The target is a halobacterial output domain-containing protein from Halobacteria.

Target sequence, possibly a single domain: MTQTLEADSDGVCERIVMAVATLENTEPVELPPLFEAVDPDALTAAFETTESGAERTGRIAFPYAGYDVTVEFGDEPVVTVE

Starting antibody Fv, with heavy (HC) and light (LC) chains each numbered sequentially: VH: QVQLQESGPGLVKPSETLSLTCTVSGFSISDYGLHWVRQAPGKGLEWLGVIFNEDITFYNTPFTSRLTISVDTSKNQFSLKLSSVTAADTAVYYCARIEGRPFAHWGQGTLVTVSS VL: EIVLTQSPDFQSVTPKEKVTITCRASQSFSKLLHWYQQKPDQSPKLLIKHASESVSGIPSRFSGSGSGTDFTLTINSLEAEDAATYYCQQGNENPITFGQGTKLEIK

A model of the two together, with the target as the first chain:
Amino acid sequence: MTQTLEADSDGVCERIVMAVATLENTEPVELPPLFEAVDPDALTAAFETTESGAERTGRIAFPYAGYDVTVEFGDEPVVTVE
Amino acid sequence: QVQLQESGPGLVKPSETLSLTCTVSGFSISDYGLHWVRQAPGKGLEWLGVIFNEDITFYNTPFTSRLTISVDTSKNQFSLKLSSVTAADTAVYYCARIEGRPFAHWGQGTLVTVSS
Amino acid sequence: EIVLTQSPDFQSVTPKEKVTITCRASQSFSKLLHWYQQKPDQSPKLLIKHASESVSGIPSRFSGSGSGTDFTLTINSLEAEDAATYYCQQGNENPITFGQGTKLEIK
């Protein structure tokens, strides 16, 4: 099962938790805390611009709640949960 | 008290779009998965899909090309649109909400008939 | 997709009898299986959650058991008002699926 969602720095952590809640068909409070799987500050920092003002590009991948989560950042940032 | 109520036209012509609304009360619509389930006359229950947090959706495989579930938070409503309907889409349509995993809360259901 | 197969499809029963309905899953999962009762022209009503947990407001004659692939709903002493169709539902994965139903009629 795969969910792919648009993301930004303000909402990326919430988007991850909500995507997993949808796949699990449960409330978000029933899921493990996201900070046990990934540093949330690292996720939000990936959306910050470089010293020259350019967008960062790349991806961060980690397991969470039994799913494989990938955050791609850059031109069209997305969260993929599978 | 948690309440859900379906509304919409009871008759839809073939090839047109079936459109239903579920009005909810007693909970924050953003905190729960909001589901549509249907039941053709004399048949079993068929899950259609879910919307969570206003825009995160999962649709059952047969419906991925025809189904849209959406939310209007200002009206405490979520909606179903099913395009290109045929007689096979004739059913009672239920909106439902989970509580801890099971569907603890159901609307009363509304019959939609697809006929010329 | 997890397919749920109920047995029997239909049963004519006498009041006060013990009734057993089974639900077999095509894949093993823990206890994310739920039971519903549906009377004619009514929406489904949750009877048992998580295979065996009671639900507030449901008579104690209803109980559930099982895990893995084999689940059972038991009505210990059937009452006339229990004439209905019963469904199992898995919550382990999307798409959510239901059993085909078991219709109980009073003899």

Every structure and outcome here is a computational prediction, not a laboratory measurement.

## Mutant 1: HC Asn53 and LC Asn94

The predicted effect of HC p.Asn53Tyr + LC p.Asn94Ala on binding is strongly negative. In the starting design, HC Asn53 rests against target Met18, while LC Asn94 hydrogen-bonds to target Asn25 and the target Thr22 backbone. Alanine cannot make those side-chain bonds, and tyrosine adds bulk. The mutant cannot be placed reliably, however, and either substitution could be responsible.

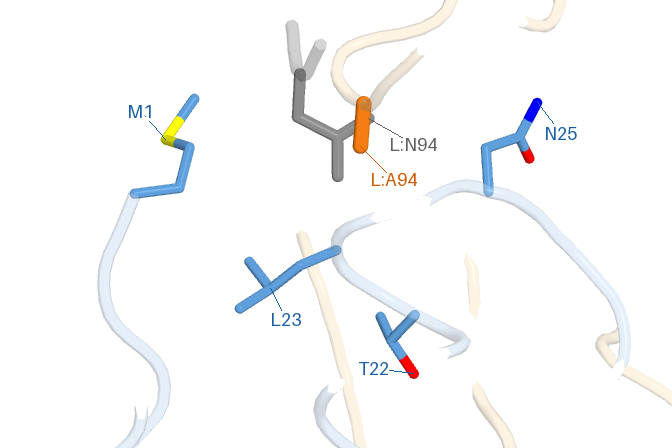
LC p.Asn94Ala, with the old side chain in gray, the new in orange, and target Met1, Thr22, Leu23 and Asn25 in blue. These views use one predicted model apiece and draw its polar contacts as dashes; the discussion ignores those that don't recur across predictions.

## Mutant 2: HC Gly100

HC p.Gly100His appears to impair predicted binding. This CDR-H3 glycine uses its backbone to hydrogen-bond to target Glu27. Histidine may crowd the loop or restrict its shape, though the mutant's binding geometry is too uncertain to tell.

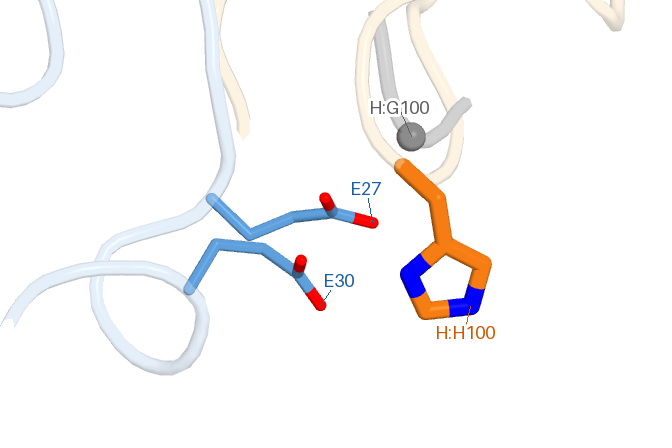
HC p.Gly100His with target Glu27 and Glu30.

## Mutant 3: HC Phe58

Predicted affinity following HC p.Phe58Leu turns out higher, making this the running best. Leucine keeps the CDR-H2 contacts with target Met1 and Leu23 and adds target Gln3 and Thr22. LC Asn94 also shifts a hydrogen bond from the backbone of target Thr22 to that of Leu23. A smaller, branched hydrophobe probably fits this patch better than a flat ring.

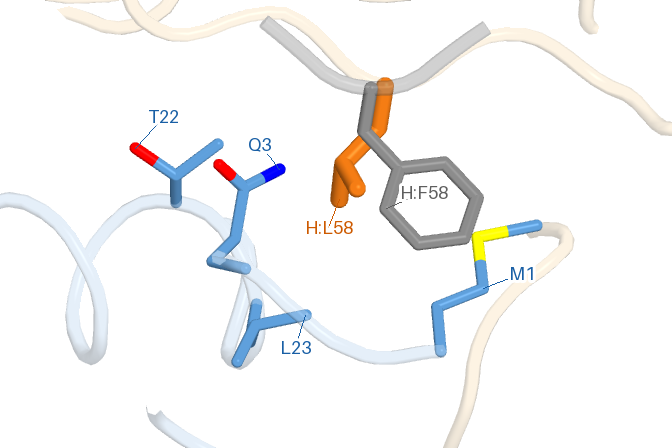
HC p.Phe58Leu with target Met1, Gln3, Thr22 and Leu23.

## Mutant 4: HC Val50 and Asp55

The computed effect of HC p.Val50Met + HC p.Asp55Ser on binding is strongly negative. HC Val50 only grazes target Thr22 and Asn25, whereas HC Asp55 forms a salt bridge with target Arg15. Serine removes that charge, and methionine may be too long for the space. No dependable structure emerges, and the two effects cannot be separated.

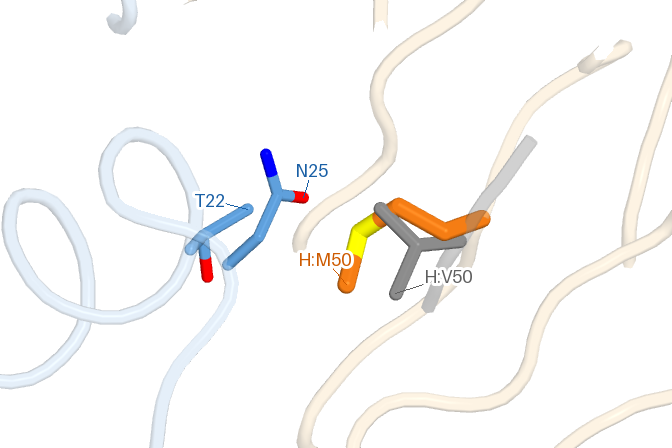
HC p.Val50Met with target Thr22 and Asn25.

## Mutant 5: LC Pro95

LC p.Pro95Val appears to impair modelled binding severely. Proline lies against target Met1, while valine merely brushes target Asn25. That asparagine loses its hydrogen bond with LC Asn94 and its contact with HC Ile98, and HC Leu58 loses target Leu23. Some contacts form elsewhere, but the losses suggest that proline's rigid ring holds CDR-L3 in a useful shape.

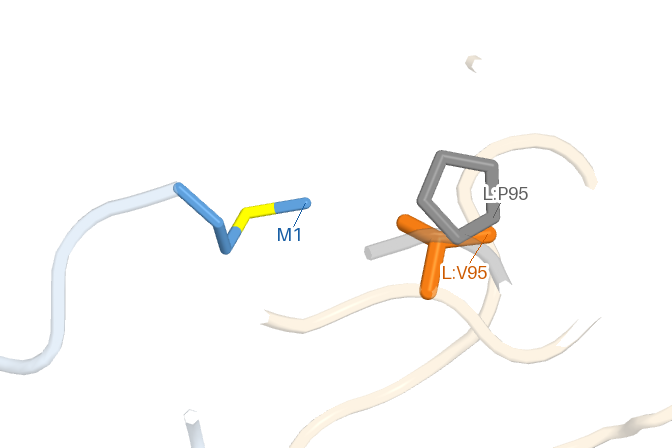
LC p.Pro95Val with target Met1.

## Mutant 6: HC Ile56 and Pro102

Predicted affinity following HC p.Ile56Leu + HC p.Pro102Asn turns out much lower. Leucine retains contact with target Leu5, Met18 and Thr22, and neither residue at HC 102 touches the target steadily. Nearby, HC Gly100 loses its backbone hydrogen bond to target Thr26, while HC Arg101 gains one to target Asn25. Removing proline may reshape CDR-H3, but a cost from leucine cannot be excluded.

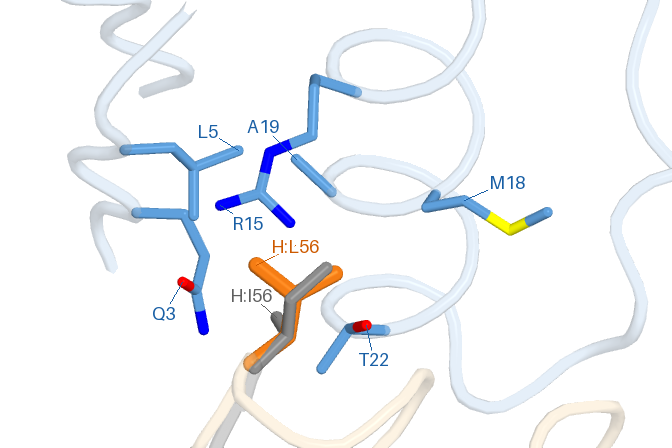
HC p.Ile56Leu with target residues including Leu5, Met18 and Thr22.

## Mutant 7: LC Asn94

The expected effect of LC p.Asn94Lys on binding is strongly negative. Asparagine touches target Met1 and hydrogen-bonds to target Asn25 and the target Leu23 backbone. With lysine, the complex has no trustworthy arrangement. A short amide can both donate and accept hydrogen bonds, a role that a long, charged side chain probably cannot fill.

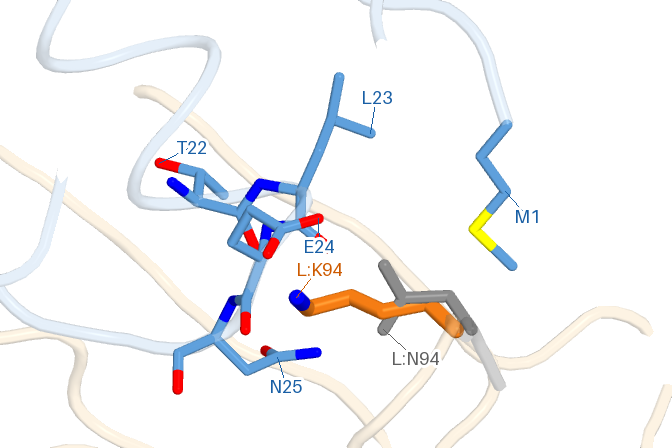
LC p.Asn94Lys laid onto the earlier design's pose, with target Met1 and Thr22 through Asn25.

## Mutant 8: HC Gly100

HC p.Gly100Arg appears to weaken predicted binding greatly. Arginine keeps the backbone hydrogen bond to target Glu27 and adds a salt bridge to target Glu30, but loses the bond to target Thr26. The close backbone fit that glycine allows seems to matter more than an extra charge pair.

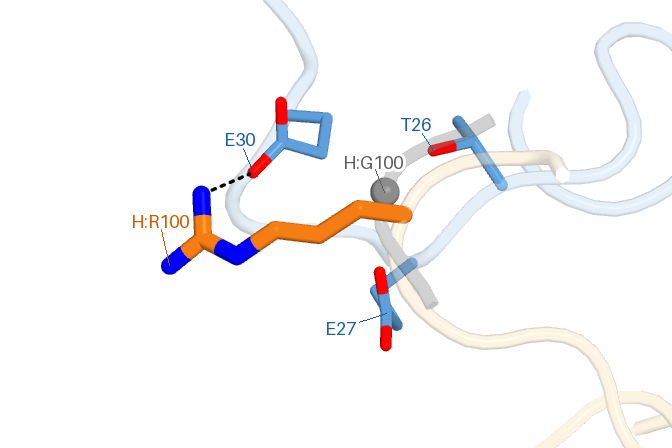
HC p.Gly100Arg with target Thr26, Glu27 and Glu30.

## Mutant 9: HC Gly33 and LC Ile96

Modelled affinity following HC p.Gly33Met + LC p.Ile96Leu turns out higher, and both substitutions join the running best. In CDR-H1, glycine has no steady target contact, whereas methionine reaches target Ala21 and Thr26. LC Leu96 touches target Asn25, as isoleucine does. HC Gly100 gains a backbone-to-backbone hydrogen bond with target Glu27, although HC Tyr32 and Phe52 give up some packing. Methionine plausibly fills a gap, but neither substitution is tested alone.

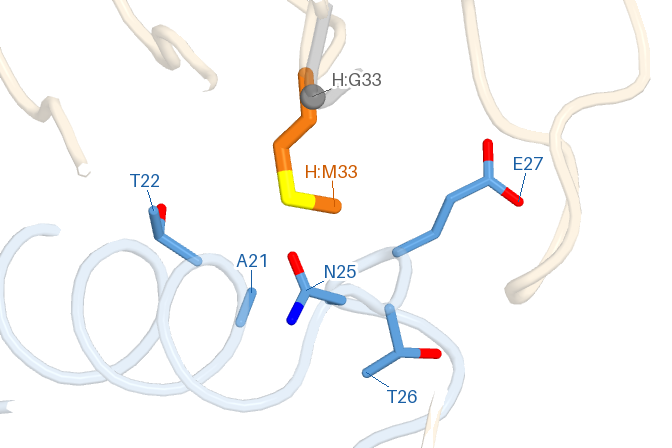
HC p.Gly33Met with target Ala21, Thr22, Asn25, Thr26 and Glu27.

## Mutant 10: LC Gly91

The predicted effect of LC p.Gly91His on binding is negative. Glycine scarcely reaches target Glu24, while histidine settles against target Asn25 and hydrogen-bonds to its backbone. These added contacts do not explain the decline, though the ring might strain CDR-L3.

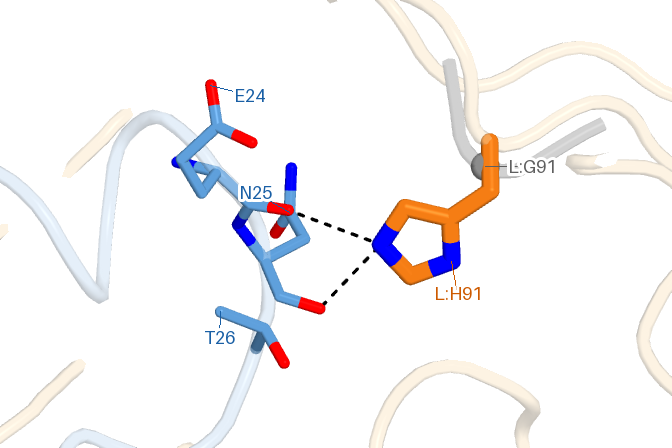
LC p.Gly91His with target Glu24, Asn25 and Thr26.

## Mutant 11: HC Ile56 and Arg101

HC p.Ile56Leu + HC p.Arg101Gln appears to impair computed binding sharply. Leucine again preserves isoleucine's contacts. Glutamine stays against target Thr26 but loses arginine's salt bridge to target Glu24 and its hydrogen bond to that residue's backbone. This loss is a likely contributor, although leucine, present in mutant 6 as well, may carry its own penalty.

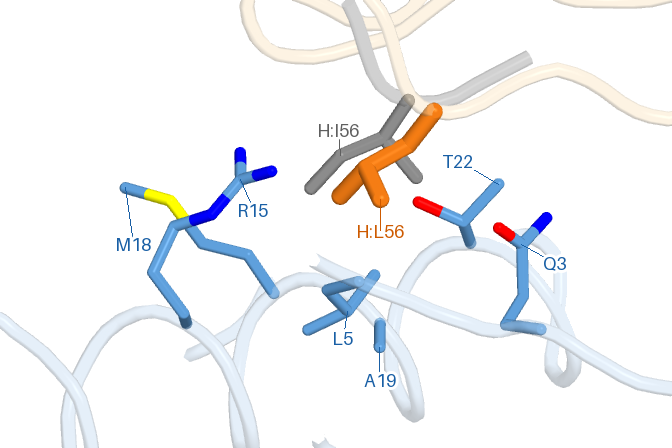
HC p.Ile56Leu with target Gln3, Leu5, Arg15, Met18, Ala19 and Thr22.

## Mutant 12: HC Glu99

Predicted affinity following HC p.Glu99Ser turns out much lower. Both residues make only glancing contact with target Glu27, but with serine, neighboring HC Gly100 loses its bond to the backbone of that target residue. Glutamate may therefore support the shape of CDR-H3, which would make it important despite so little direct contact.

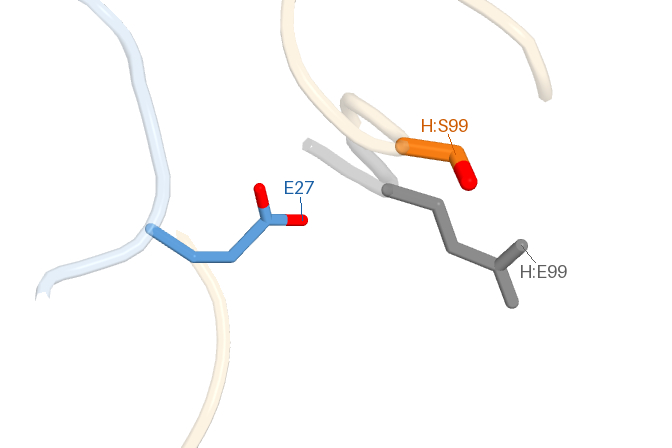
HC p.Glu99Ser with target Glu27.

## Mutant 13: HC Asn53

The modelled effect of HC p.Asn53Gly on binding is positive, and this mutant becomes the running best. Glycine gives up most of asparagine's contact with target Met18, while adjacent HC Phe52 regains target Ala21. Removing the side chain may let CDR-H2 sit more comfortably against the target helix.

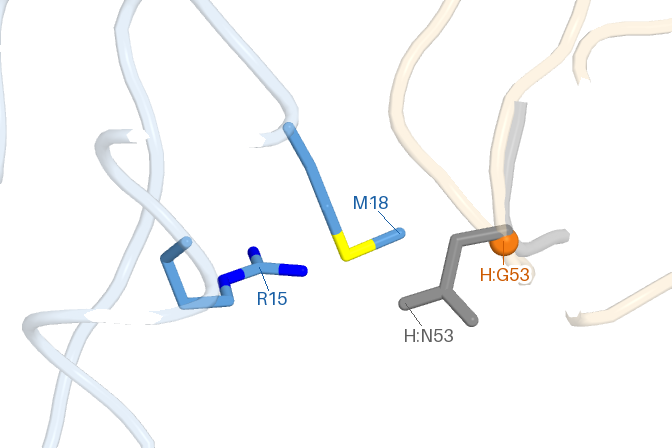
HC p.Asn53Gly with target Arg15 and Met18.

## Mutant 14: HC Ile56

HC p.Ile56Gly appears to impair predicted binding. Isoleucine bridges target Leu5, on a strand, and target Met18 and Thr22, on a helix. Glycine only skims this area. The likely cost is leaving a largely hydrophobic patch uncovered, which new contacts from HC Leu58 and Arg101 do not offset.

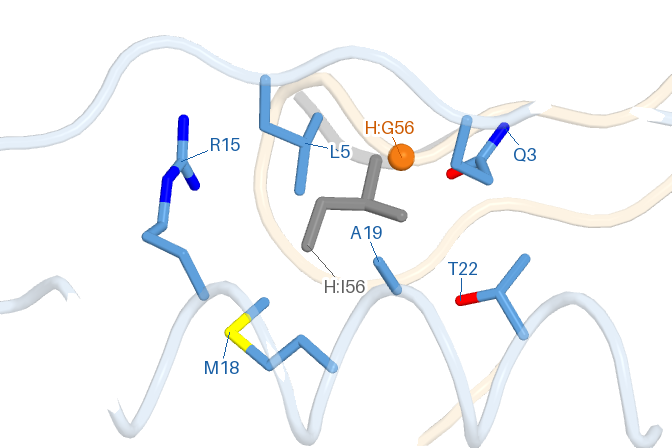
HC p.Ile56Gly with target residues including Gln3, Leu5, Met18 and Thr22.

## Mutant 15: HC Arg101

Computed affinity following HC p.Arg101Lys turns out lower. Lysine keeps the contact with target Thr26 and the hydrogen bond to the target Glu24 backbone, and its own backbone bonds to target Asn25. Yet the salt bridge to target Glu24 disappears. Positive charge alone seems insufficient: arginine's broad guanidinium group may be needed to engage backbone and carboxylate together.

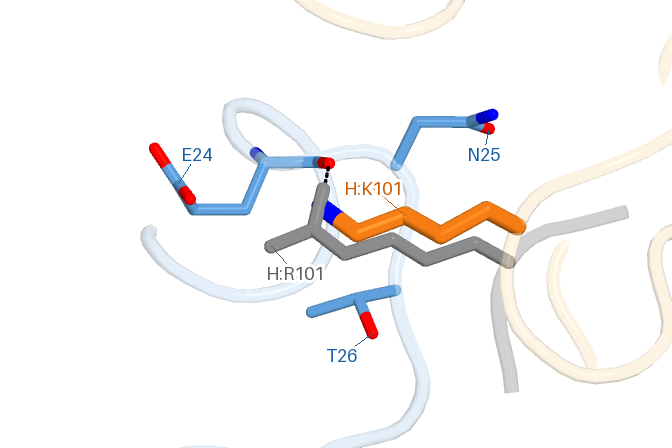
HC p.Arg101Lys with target Glu24, Asn25 and Thr26.

## Mutant 16: HC Phe52

The predicted effect of HC p.Phe52Ile on binding is roughly neutral, so the running best keeps phenylalanine. Isoleucine holds on to target Met18 and Pro28 but loses target Ala21, while surrounding contacts show both gains and losses. Hydrophobic bulk seems sufficient here, even without an aromatic ring.

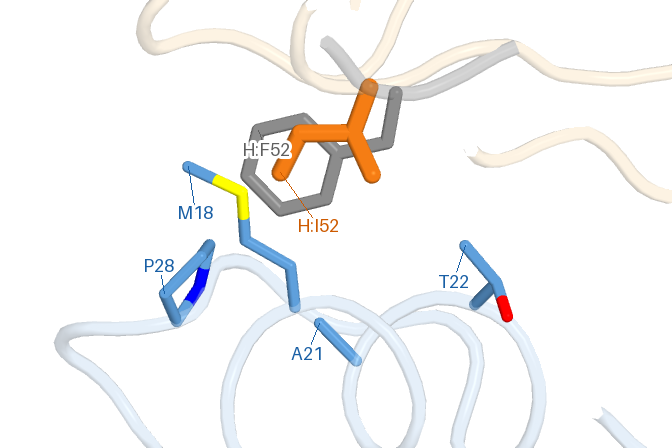
HC p.Phe52Ile with target Met18, Ala21, Thr22 and Pro28.

## Mutant 17: HC Gly100

HC p.Gly100Pro appears to reduce modelled binding. Proline retains hydrogen bonds to target Thr26 and the target Glu27 backbone, and leans against target Glu27 and Glu30. However, glycine's other hydrogen bond to target Glu27 is lost, plausibly because proline has no backbone NH. Together with histidine and arginine, this suggests that adding a side chain here disturbs the loop's fit.

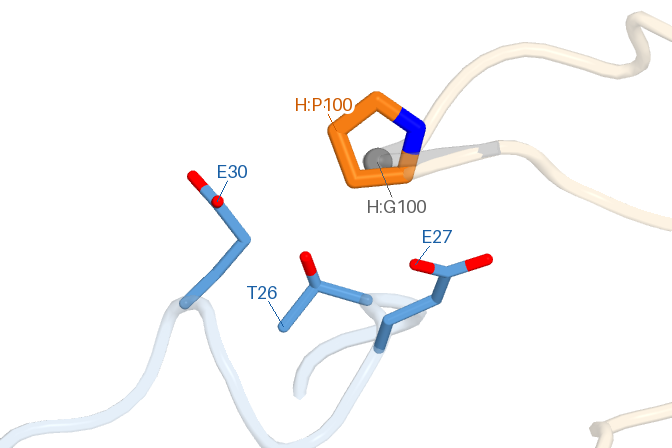
HC p.Gly100Pro with target Thr26, Glu27 and Glu30.

## The overall best

Mutant 13 ranks highest, with predicted binding far better than that of the starting design. It carries HC p.Gly33Met + HC p.Asn53Gly + HC p.Phe58Leu + LC p.Ile96Leu, and its interface is modelled with confidence.

Final sequence: VH: QVQLQESGPGLVKPSETLSLTCTVSGFSISDYMLHWVRQAPGKGLEWLGVIFGEDITLYNTPFTSRLTISVDTSKNQFSLKLSSVTAADTAVYYCARIEGRPFAHWGQGTLVTVSS VL: EIVLTQSPDFQSVTPKEKVTITCRASQSFSKLLHWYQQKPDQSPKLLIKHASESVSGIPSRFSGSGSGTDFTLTINSLEAEDAATYYCQQGNENPLTFGQGTKLEIK

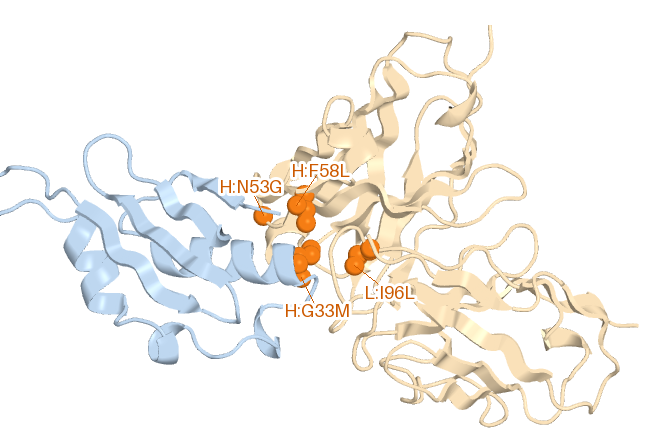
The final complex, with the target in pale blue, the binder in pale orange, and side chains that differ from the start as orange spheres.

## What this target wants

Along target Glu24 to Glu27, the predictions favor precise polar contacts: glycine at HC 100 for backbone hydrogen bonds, arginine at HC 101 for target Glu24, and asparagine at LC 94 for target Asn25. HC Glu99 and LC Pro95 are worth keeping, probably because they support these loops.

On the neighboring helix and the target's N-terminal segment, they favor well-fitted hydrophobes: isoleucine at HC 56, leucine at HC 58, and phenylalanine or isoleucine at HC 52, with glycine beside it at HC 53. HC Met33 and LC Leu96 are supported as a pair. HC Asp55, opposite target Arg15, is also sensible to retain, as are HC Val50 and Pro102, although each is changed only in a double mutant.

The predictions argue against adding side chains at HC 100, putting histidine at LC 91, stripping the side chain from HC 56, or treating lysine as equivalent to arginine at HC 101. On this surface, extra contacts do not reliably improve predicted binding, especially when they come at the expense of existing hydrogen bonds.